Biochemist: The target is a membrane-anchored ubiquitin-fold protein from Brassica.

Target sequence: MGSEDWIELKFRLADGTDIGPSKYSPSMTVSSLKEKIISQWPKDSEYIPLSVNDVKLITAGKILDNNRTLAESRLPVGVISTVHLLFPPPTSHKKSEELQVDPPIKNRCLCTIL

Starting antibody Fv, numbered sequentially along each chain: VH: EVQLVQSGGGLVKPGGSLRLSCAASGITLSGYAVSWVRQAPGKGLEWVSVIDYRGDTYYADSVKGRFTISRDNSKNTLYLQMNSLRAEDTAVYYCARGLRPFTMKIGLEYWGQGTLVTVSS VL: DIQMTQSPSSLSASVGDRVTITCRASQSVEIFVNWYQQKPGKAPKLLIYAAIILASGVPSRFSGSGSETEFTLTISSLHPDDFATYYCQQTFDPSSQTFGQGTKVEIK

Folding the sequences together gives this model.
């Protein structure tokens, strides 16, 4: 795919807020996309993803596979795709839950990822 | 040990009132959606009410105006005040907390043991 | 309110069988369907959330699929522990977090 064939993604969080849309290279892997998301996650949030395997990206009823590119994941060019962004729940080993956690990411630098 | 320990059930006449309690230990209710779900004998699950992390409340139409959900964060306890009880309110009542904070859209991970409410003349 | 319709209402199956339960929403709920297992006298147990994500500690023979209005719970090879009643629930609409009517899976 050429550079004009950018894949445009909007991420929807569990509270219903959207991040993006932003444009991504079709040759980017799903794991690289997740790494960008993690690197830009607010570090003062107590619910942050620690690794690529913590982040689940879901669209069209499927979980995107880390080892595939965005193109191989059959994300369409020329339309904005909504991708649900979810973390797995914390393990049952948490003793007391933090009483105040930061909200999910809103209007963060994800829109500048190219 | 995560526990949601329920109390306050029992037998009550139509038109009466009960208050159900659900005390949490090992997890916090603050910051989470916490729900009441009921199950009439031999029947399926029915959502009753939820209180979200901001304190906003929502009710099934069948209980609106009669039931009030509340949470006391200092006691880590959820309540359901049930007024004007009817025979069709007879059920086992479960409290449950959502899996993740700051949303009502994710499933109910932690459940109480259930408490029976019987509304009978 | 969003109606959640499960099918079948009950089924009989043998250990090792593949079991499929369907849940249909009267309008789109995006991905926000949860699946629960319940045994008599016990509280429900969360199996699947967000239509497809397996809850912690749930065996991998359970899987979920679907989005928008049609959702499926699949048990790839039925175990004796899986004879129970299963419920879907939508949590897309905070004002109406409706359950399906349930599917009882019985031993044949």
């Amino acid at each position: 795919m050429g550079s004009e064939d950018w894949i445009e993604l909007k991420f929807r969080l569990a509270d219903g807020t959207d991040i993006g849309p932003s444009k991504y290279s079709p040759s980017m892997t799903v794991s690289s996309l997740k790494e960008k998301i993690i690197s830009q996650w607010p570090k003062d949030s107590e619910y942050i993803p620690l690794s690529v395997n913590d982040v689940k990206l879901i669209t069209a009823g499927k979980i995107l596979d880390n080892n595939r590119t965005l193109a191989e994941s059959r994300l369409p060019v020329g339309v904005i795709s909504t991708v649900h962004l979810l973390f797995p729940p914390p393990t049952s080993h948490k003793k007391s839950e933090e009483l105040q956690v930061d909200p999910p990411i809103k209007n963060r630098c994800l829109c500048t990822i190219l | 040990e995560v526990q949601l320990v329920q109390s306050g059930g029992g037998l009550v006449k139509p038109g009466g009132s009960l208050r159900l309690s659900c005390a949490a230990s090992g997890i916090t209710l603050s910051g989470y959606a916490v729900s009441w779900v009921r199950q009439a004998p031999g029947k399926g699950l029915e959502w009753v009410s939820v209180i979200d992390y901001r304190g906003d409340t929502y009710y099934a139409d069948s209980v609106k105006g009669r039931f009030t959900i509340s949470r006391d964060n200092s006691k880590n306890t959820l309540y359901l005040q049930m007024n004007s009880l009817r025979a069709e309110d007879t059920a086992v009542y479960y409290c449950a907390r959502g899996l993740r904070p700051f949303t009502m859209k994710i499933g109910l991970e932690y459940w109480g043991q259930g408490t029976l409410v019987t509304v009978s003349s | 309110d969003i109606q959640m319709t499960q099918s079948p209402s009950s089924l009989s199956a043998s250990v090792g069988d593949r079991v499929t339960i369907t849940c249909r929403a009267s309008q789109s709920v995006e991905i926000f369907v949860n699946w629960y297992q319940q045994k008599p006298g016990k509280a429900p147990k969360l199996l699947i959330y967000a239509a497809i994500i397996l809850a912690s500690g749930v065996p991998s023979r359970f899987s979920g699929s679907g989005s928008e209005t049609e959702f499926t719970l699949t048990i790839s090879s039925l175990h004796p522990d899986d004879f129970a009643t299963y419920y879907c629930q939508q949590t897309f609409d905070p004002s109406s977090q409706t359950f399906g009517q349930g599917t009882k899976v019985e031993i044949k």

Structural biologist: All structures here are computed, and so is every verdict on whether an edit strengthens, weakens or maintains binding; nothing is measured.

Biochemist: What happens with VH I27D + VL I31L?

Structural biologist: The mutant is level with the start by the score, so neither edit stays. VH position 27, in CDR-H1, has no lasting target contact either way. In CDR-L1, leucine rests against target I58 and H84 as isoleucine does, despite a shifted pose, suggesting that either hydrophobic shape fits.

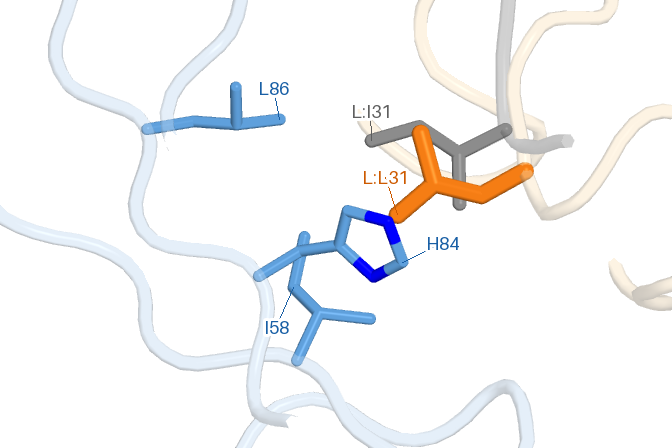
VL I31L is shown near target I58, H84 and L86, with the old side chain gray, the new one orange and target residues blue. Dashes in these pictures mark polar contacts in a single prediction; the discussion ignores those that don't recur across predictions.

Biochemist: How does VH G31S + F102A with VL F32Y + Y49R fare?

Structural biologist: It is far inferior by the score, and has no reliable pose. Originally, VH F102 packs against target V101 and D102, VL F32 meets target H84, framework VL Y49 grazes target P89, and VH G31 has no regular partner. Removing aromatic surface may hurt, but no single edit can be blamed.

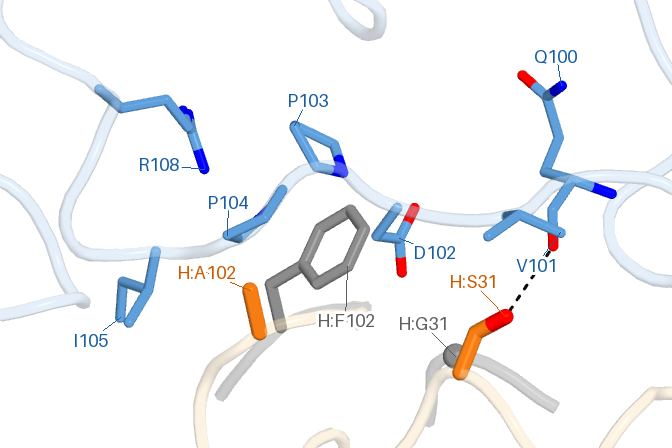
VH F102A + G31S appear with target Q100 through I105 and R108.

Biochemist: And VH G26L + L99Q + K105H with VL E30D?

Structural biologist: By the score it is far inferior, with no dependable placement. In the start, VL E30 forms a salt bridge with target R12, which the shorter aspartate might struggle to reach. In CDR-H3, L99 lies against target P89 and K105 brushes target A14, while VH G26 makes no persistent contact. The effects cannot be separated.

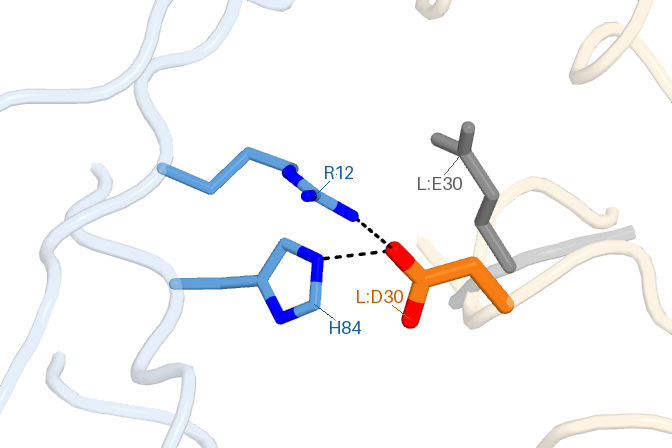
VL E30D is drawn with target R12 and H84.

Biochemist: What about VH S30A alone?

Structural biologist: The score is essentially unchanged. This CDR-H1 serine has no steady partner, and alanine only skims target V101, so the hydroxyl seems dispensable. VH Y53 picks up target P104 without evident benefit. The start remains the best design so far.

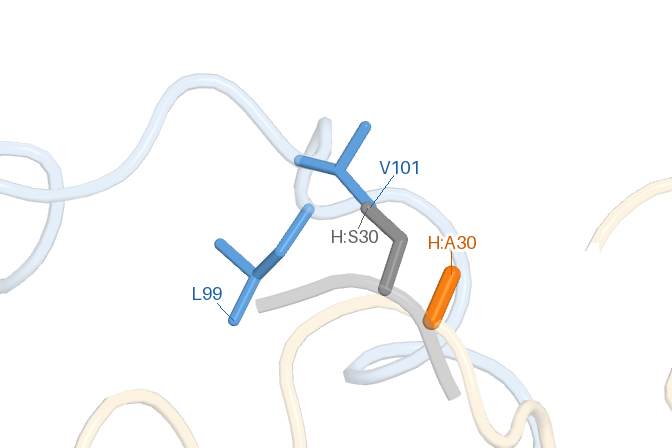
VH S30A is shown beside target L99 and V101.

Biochemist: What comes of VH T28K + VL F32L?

Structural biologist: That mutant is inferior by the score. Beforehand, VH T28 sits against target E97 and VL F32 against target H84. Lysine might seem suited to a glutamate, but no trustworthy pose emerges to show a pairing. Losing the flat ring beside H84 is one possible cost.

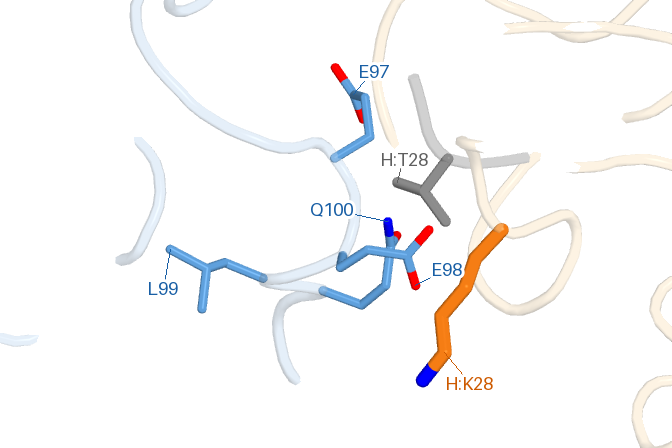
VH T28K is pictured with target E97, E98, L99 and Q100.

Biochemist: In CDR-L2, how does VL I52L + I53Y do?

Structural biologist: It comes out far inferior by the score, its placement uncertain. VL I52 normally covers target I58, K62 and I63, while VL I53 covers target K56, I58 and L86. These strand residues offer a hydrophobic surface, counting the lysines' carbon stems, and I suspect the reshaped, bulkier pair fits it poorly.

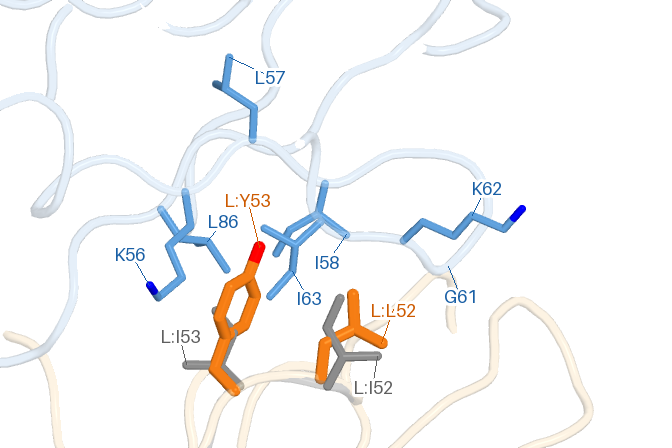
VL I53Y + I52L are laid onto the earlier design's pose near target K56, I58, K62, I63 and L86.

Biochemist: And VH F102V + VL I52P?

Structural biologist: It ties with the start by the score and is not kept. Valine gives up the ring's packing on target V101 and D102, only grazing D102 and Y47. Proline holds target I58 and I63 but loses K62. The pose moves, and VH T103 and I106 leave target A14. The contacts don't explain the tie, though neither replaced residue appears indispensable.

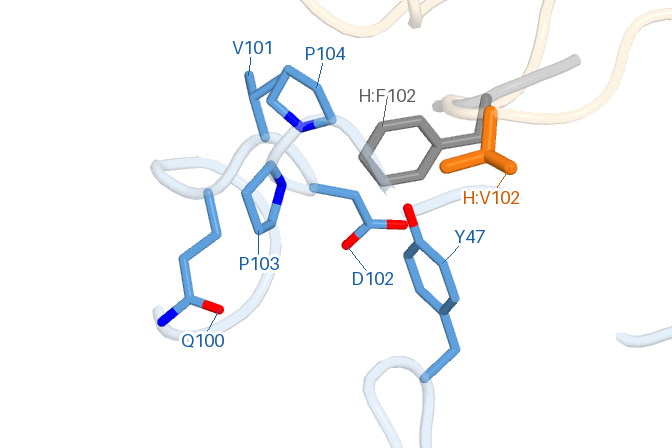
VH F102V is shown with target Y47 and Q100 through P104.

Biochemist: What does VL E30D + I53K give?

Structural biologist: A mutant that is far inferior by the score, without a credible pose. Shortening VL E30 could strain its bridge to target R12 and its packing on H84. Lysine at VL 53 would bring charge to hydrophobic target I58 and L86, near the like-charged K56. Either could be responsible.

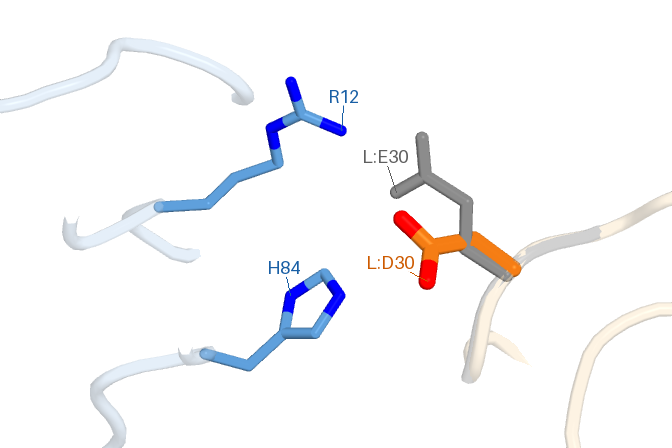
VL E30D is overlaid on the earlier design's pose beside target R12 and H84.

Biochemist: How about VH T28H + R100L + I106W with VL A50V?

Structural biologist: This is far inferior by the score, and its pose is unresolved. In the start, VH R100 hydrogen-bonds to the backbone of target F87, VH I106 meets target A14, VH T28 meets target E97, and VL A50 lightly touches target L86. Tryptophan and valine may crowd the interface, but that is conjecture.

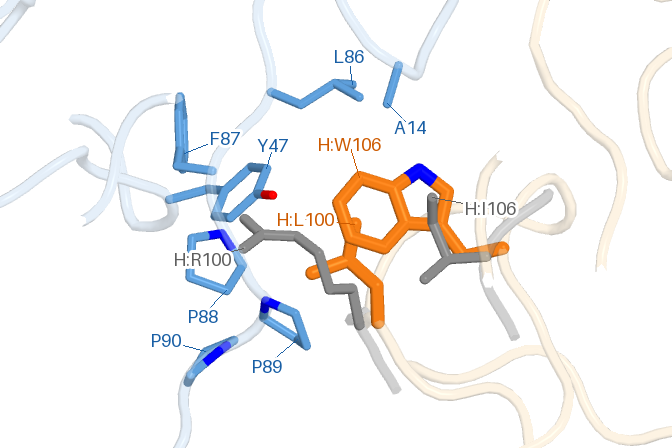
VH R100L + I106W appear with target A14, Y47 and L86 through P90.

Biochemist: What happens with VH D56I + L99N and VL F32Y + A51G?

Structural biologist: By the score the mutant is far superior, and it becomes the best design so far. VH N99 packs on target P89 as leucine did. VL Y32 trades packing on target H84 for light touches across L13, A14, H84 and L86. VH 56 and VL 51 have no sustained contact before or after, though removing a charge or adding glycine's flexibility could act indirectly.

Meanwhile, VH P101 leaves target Y47, and VH T103 and I106 leave A14. The contacts don't account for the gain, and credit belongs to the set, especially as VL F32Y also featured in a far inferior mutant.

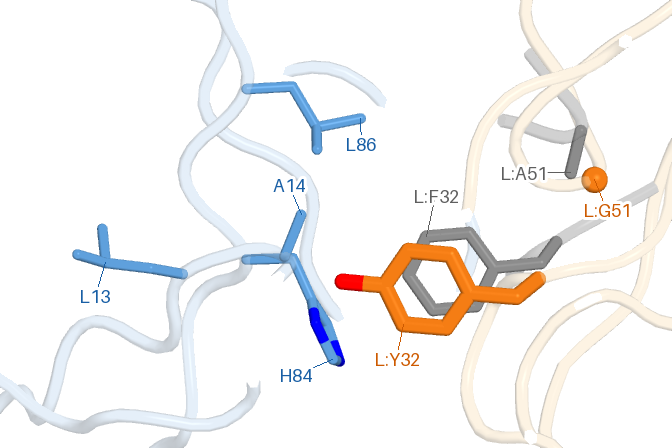
VL F32Y + A51G are drawn with target L13, A14, H84 and L86.

Biochemist: On that background, what does VH R100T do?

Structural biologist: It is superior by the score and is carried forward. Arginine hydrogen-bonds to the backbone of target F87 and packs along F87, P88 and P89, whereas threonine merely brushes them. Less contact doesn't explain a gain. Perhaps a compact, neutral residue is easier to accommodate beside this nonpolar stretch than a long, charged one.

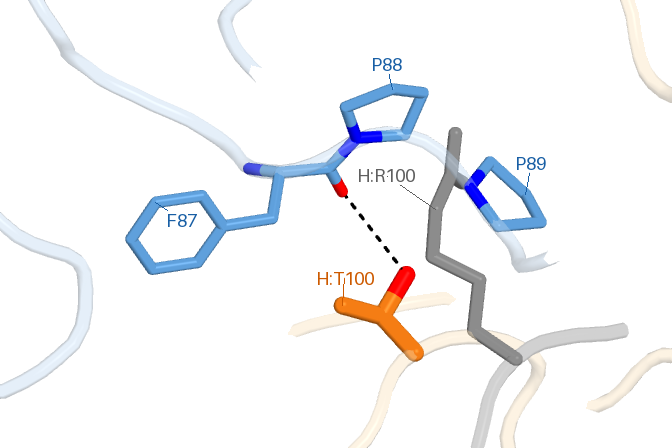
VH R100T is shown against target F87, P88 and P89.

Biochemist: And VH Y53H + I106L?

Structural biologist: The pair is superior by the score, so both join the best design so far. In CDR-H2, histidine preserves tyrosine's hydrogen bond and packing with target E46. In a shifted pose, VH L106 reaches target L86, where isoleucine had no stable contact. That hydrophobic pairing may help, but neither edit is tested alone.

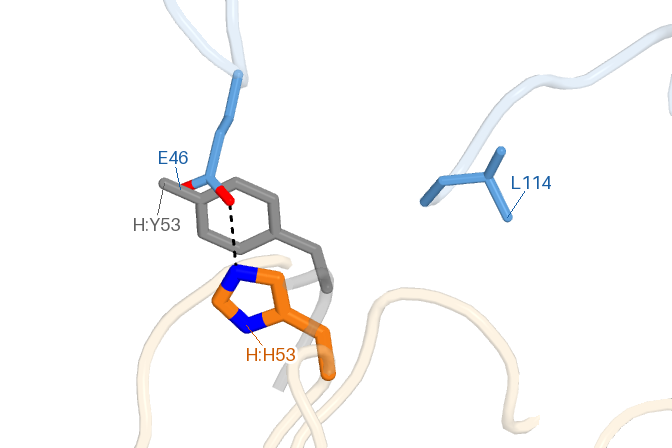
VH Y53H is pictured with target E46 and L114.

Biochemist: What follows from VH I27V + Y32E + T100R + L106F?

Structural biologist: The mutant is inferior by the score. Arginine regains the backbone bond to target F87, and phenylalanine covers target A14 as well as L86. VH 32 loses a faint contact with target P90, and VH 27 stays unengaged. The pose changes, however, parting VH H53 from target E46 and VH N99 from P89, which may outweigh the additions.

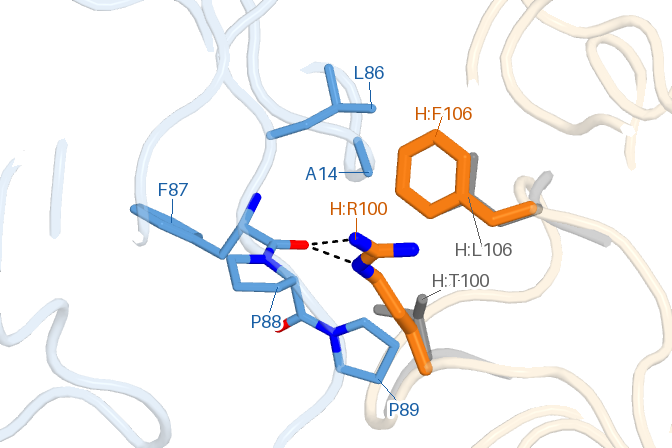
VH T100R + L106F are shown near target A14 and L86 through P89, with the old binder laid onto the new pose.

Biochemist: How does VH I27L + T28M + F102L + L106F compare?

Structural biologist: It is on a par by the score, so nothing is adopted. VH L102 keeps phenylalanine's contact with target Y47 but drops E46, and VH F106 adds target A14 to L86. VH L27 grazes target H93, while position 28 remains free.

As the pose shifts, VH H53 again loses E46, and VH N99 moves from target P89 to P90. VH Y32 gains a hydrogen bond to target T91, and VH P101 meets P88, possibly compensating.

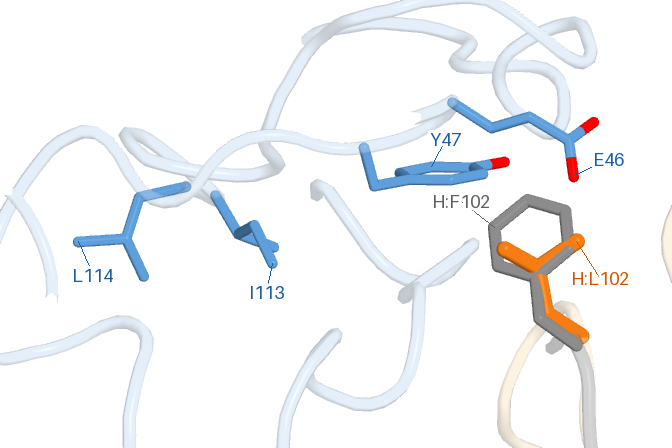
VH F102L appears with target E46, Y47, I113 and L114.

Biochemist: What about VH V34L + T100R with VL S95K + S96A?

Structural biologist: It proves inferior by the score. Only position 100 engages the target steadily, with arginine again bonding to the F87 backbone and packing on P88 and P89. VH T103 and L106 gain target A14 in the altered pose, but VH H53 loses E46 and VH N99 loses P89. Both mutants restoring arginine fall behind, consistent with the isolated VH R100T result.

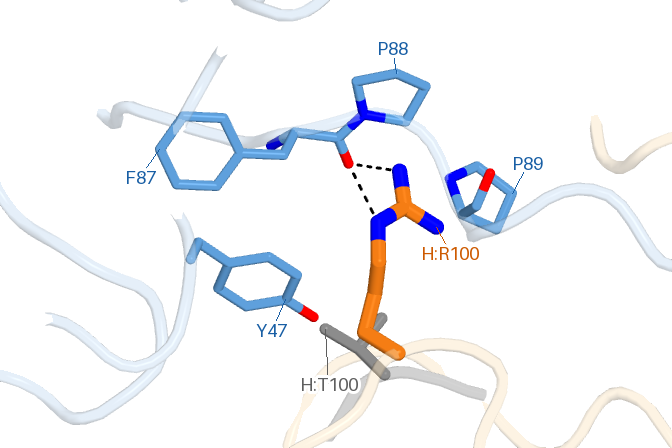
VH T100R is drawn with target Y47, F87, P88 and P89.

Biochemist: And VL P94V?

Structural biologist: There is no appreciable difference by the score, and proline stays. Neither residue at this CDR-L3 position holds a target contact. The pose nevertheless shifts, taking VH K105 and VL Y32 off target A14, and VH L106 off L86. Those contacts seem individually less decisive than they look.

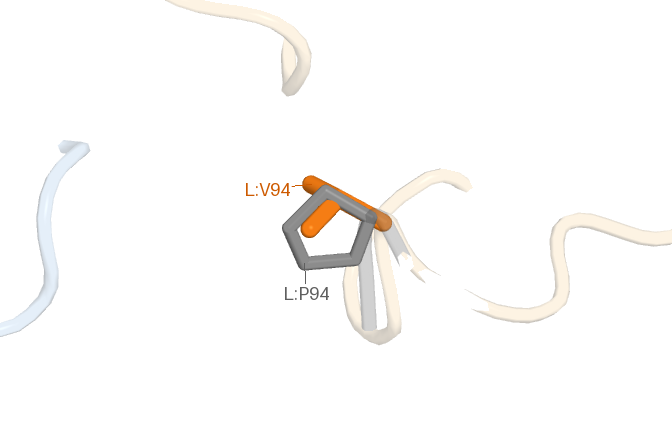
VL P94V is shown with no target residue close enough to draw.

Biochemist: Which design is best overall?

Structural biologist: The one carrying VH Y53H + D56I + L99N + R100T + I106L and VL F32Y + A51G. It is far superior to the start by the score, with a confidently predicted interface.

Its sequence: VH: EVQLVQSGGGLVKPGGSLRLSCAASGITLSGYAVSWVRQAPGKGLEWVSVIDHRGITYYADSVKGRFTISRDNSKNTLYLQMNSLRAEDTAVYYCARGNTPFTMKLGLEYWGQGTLVTVSS VL: DIQMTQSPSSLSASVGDRVTITCRASQSVEIYVNWYQQKPGKAPKLLIYAGIILASGVPSRFSGSGSETEFTLTISSLHPDDFATYYCQQTFDPSSQTFGQGTKVEIK

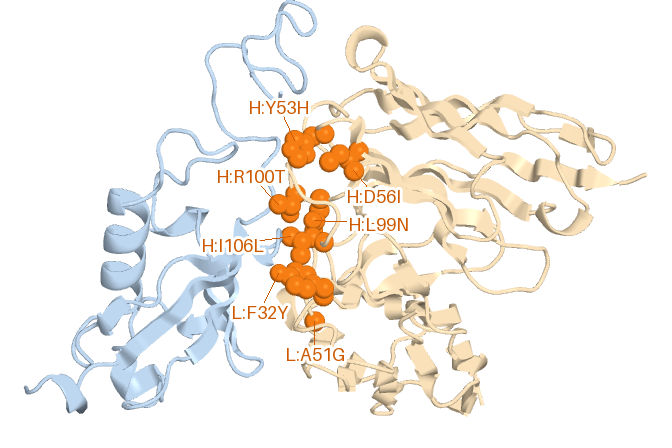
The whole final complex shows the target in pale blue, the binder in pale orange and side chains differing from the start as orange spheres.

Biochemist: What does this target want from a binder?

Structural biologist: The predictions favor hydrophobic side chains at VL 31, 52 and 53 over the strand surface around target I58, I63 and L86. Beside them, VL E30 pairs with target R12 and hydrogen-bonds to H84, while aromatic VL Y32 covers A14 and H84.

Along the target's proline-rich loop, VH N99 and VL Y49 meet P89, and VH P101 meets P90. Threonine is preferred to arginine at VH 100, the only gain traced to a single edit. The best model also has a hydrogen-bonding ring at VH 53 facing target E46, VH K105 bonding to the A14 backbone, and hydrophobic residues at VH 102 and 106 against Y47 and L86. Those hydrophobic positions tolerate some variation.

The predictions argue against restoring VH R100, even for its hydrogen bond. They also caution against aspartate at VL 30 and tyrosine or lysine at VL 53, although those appear only alongside other edits.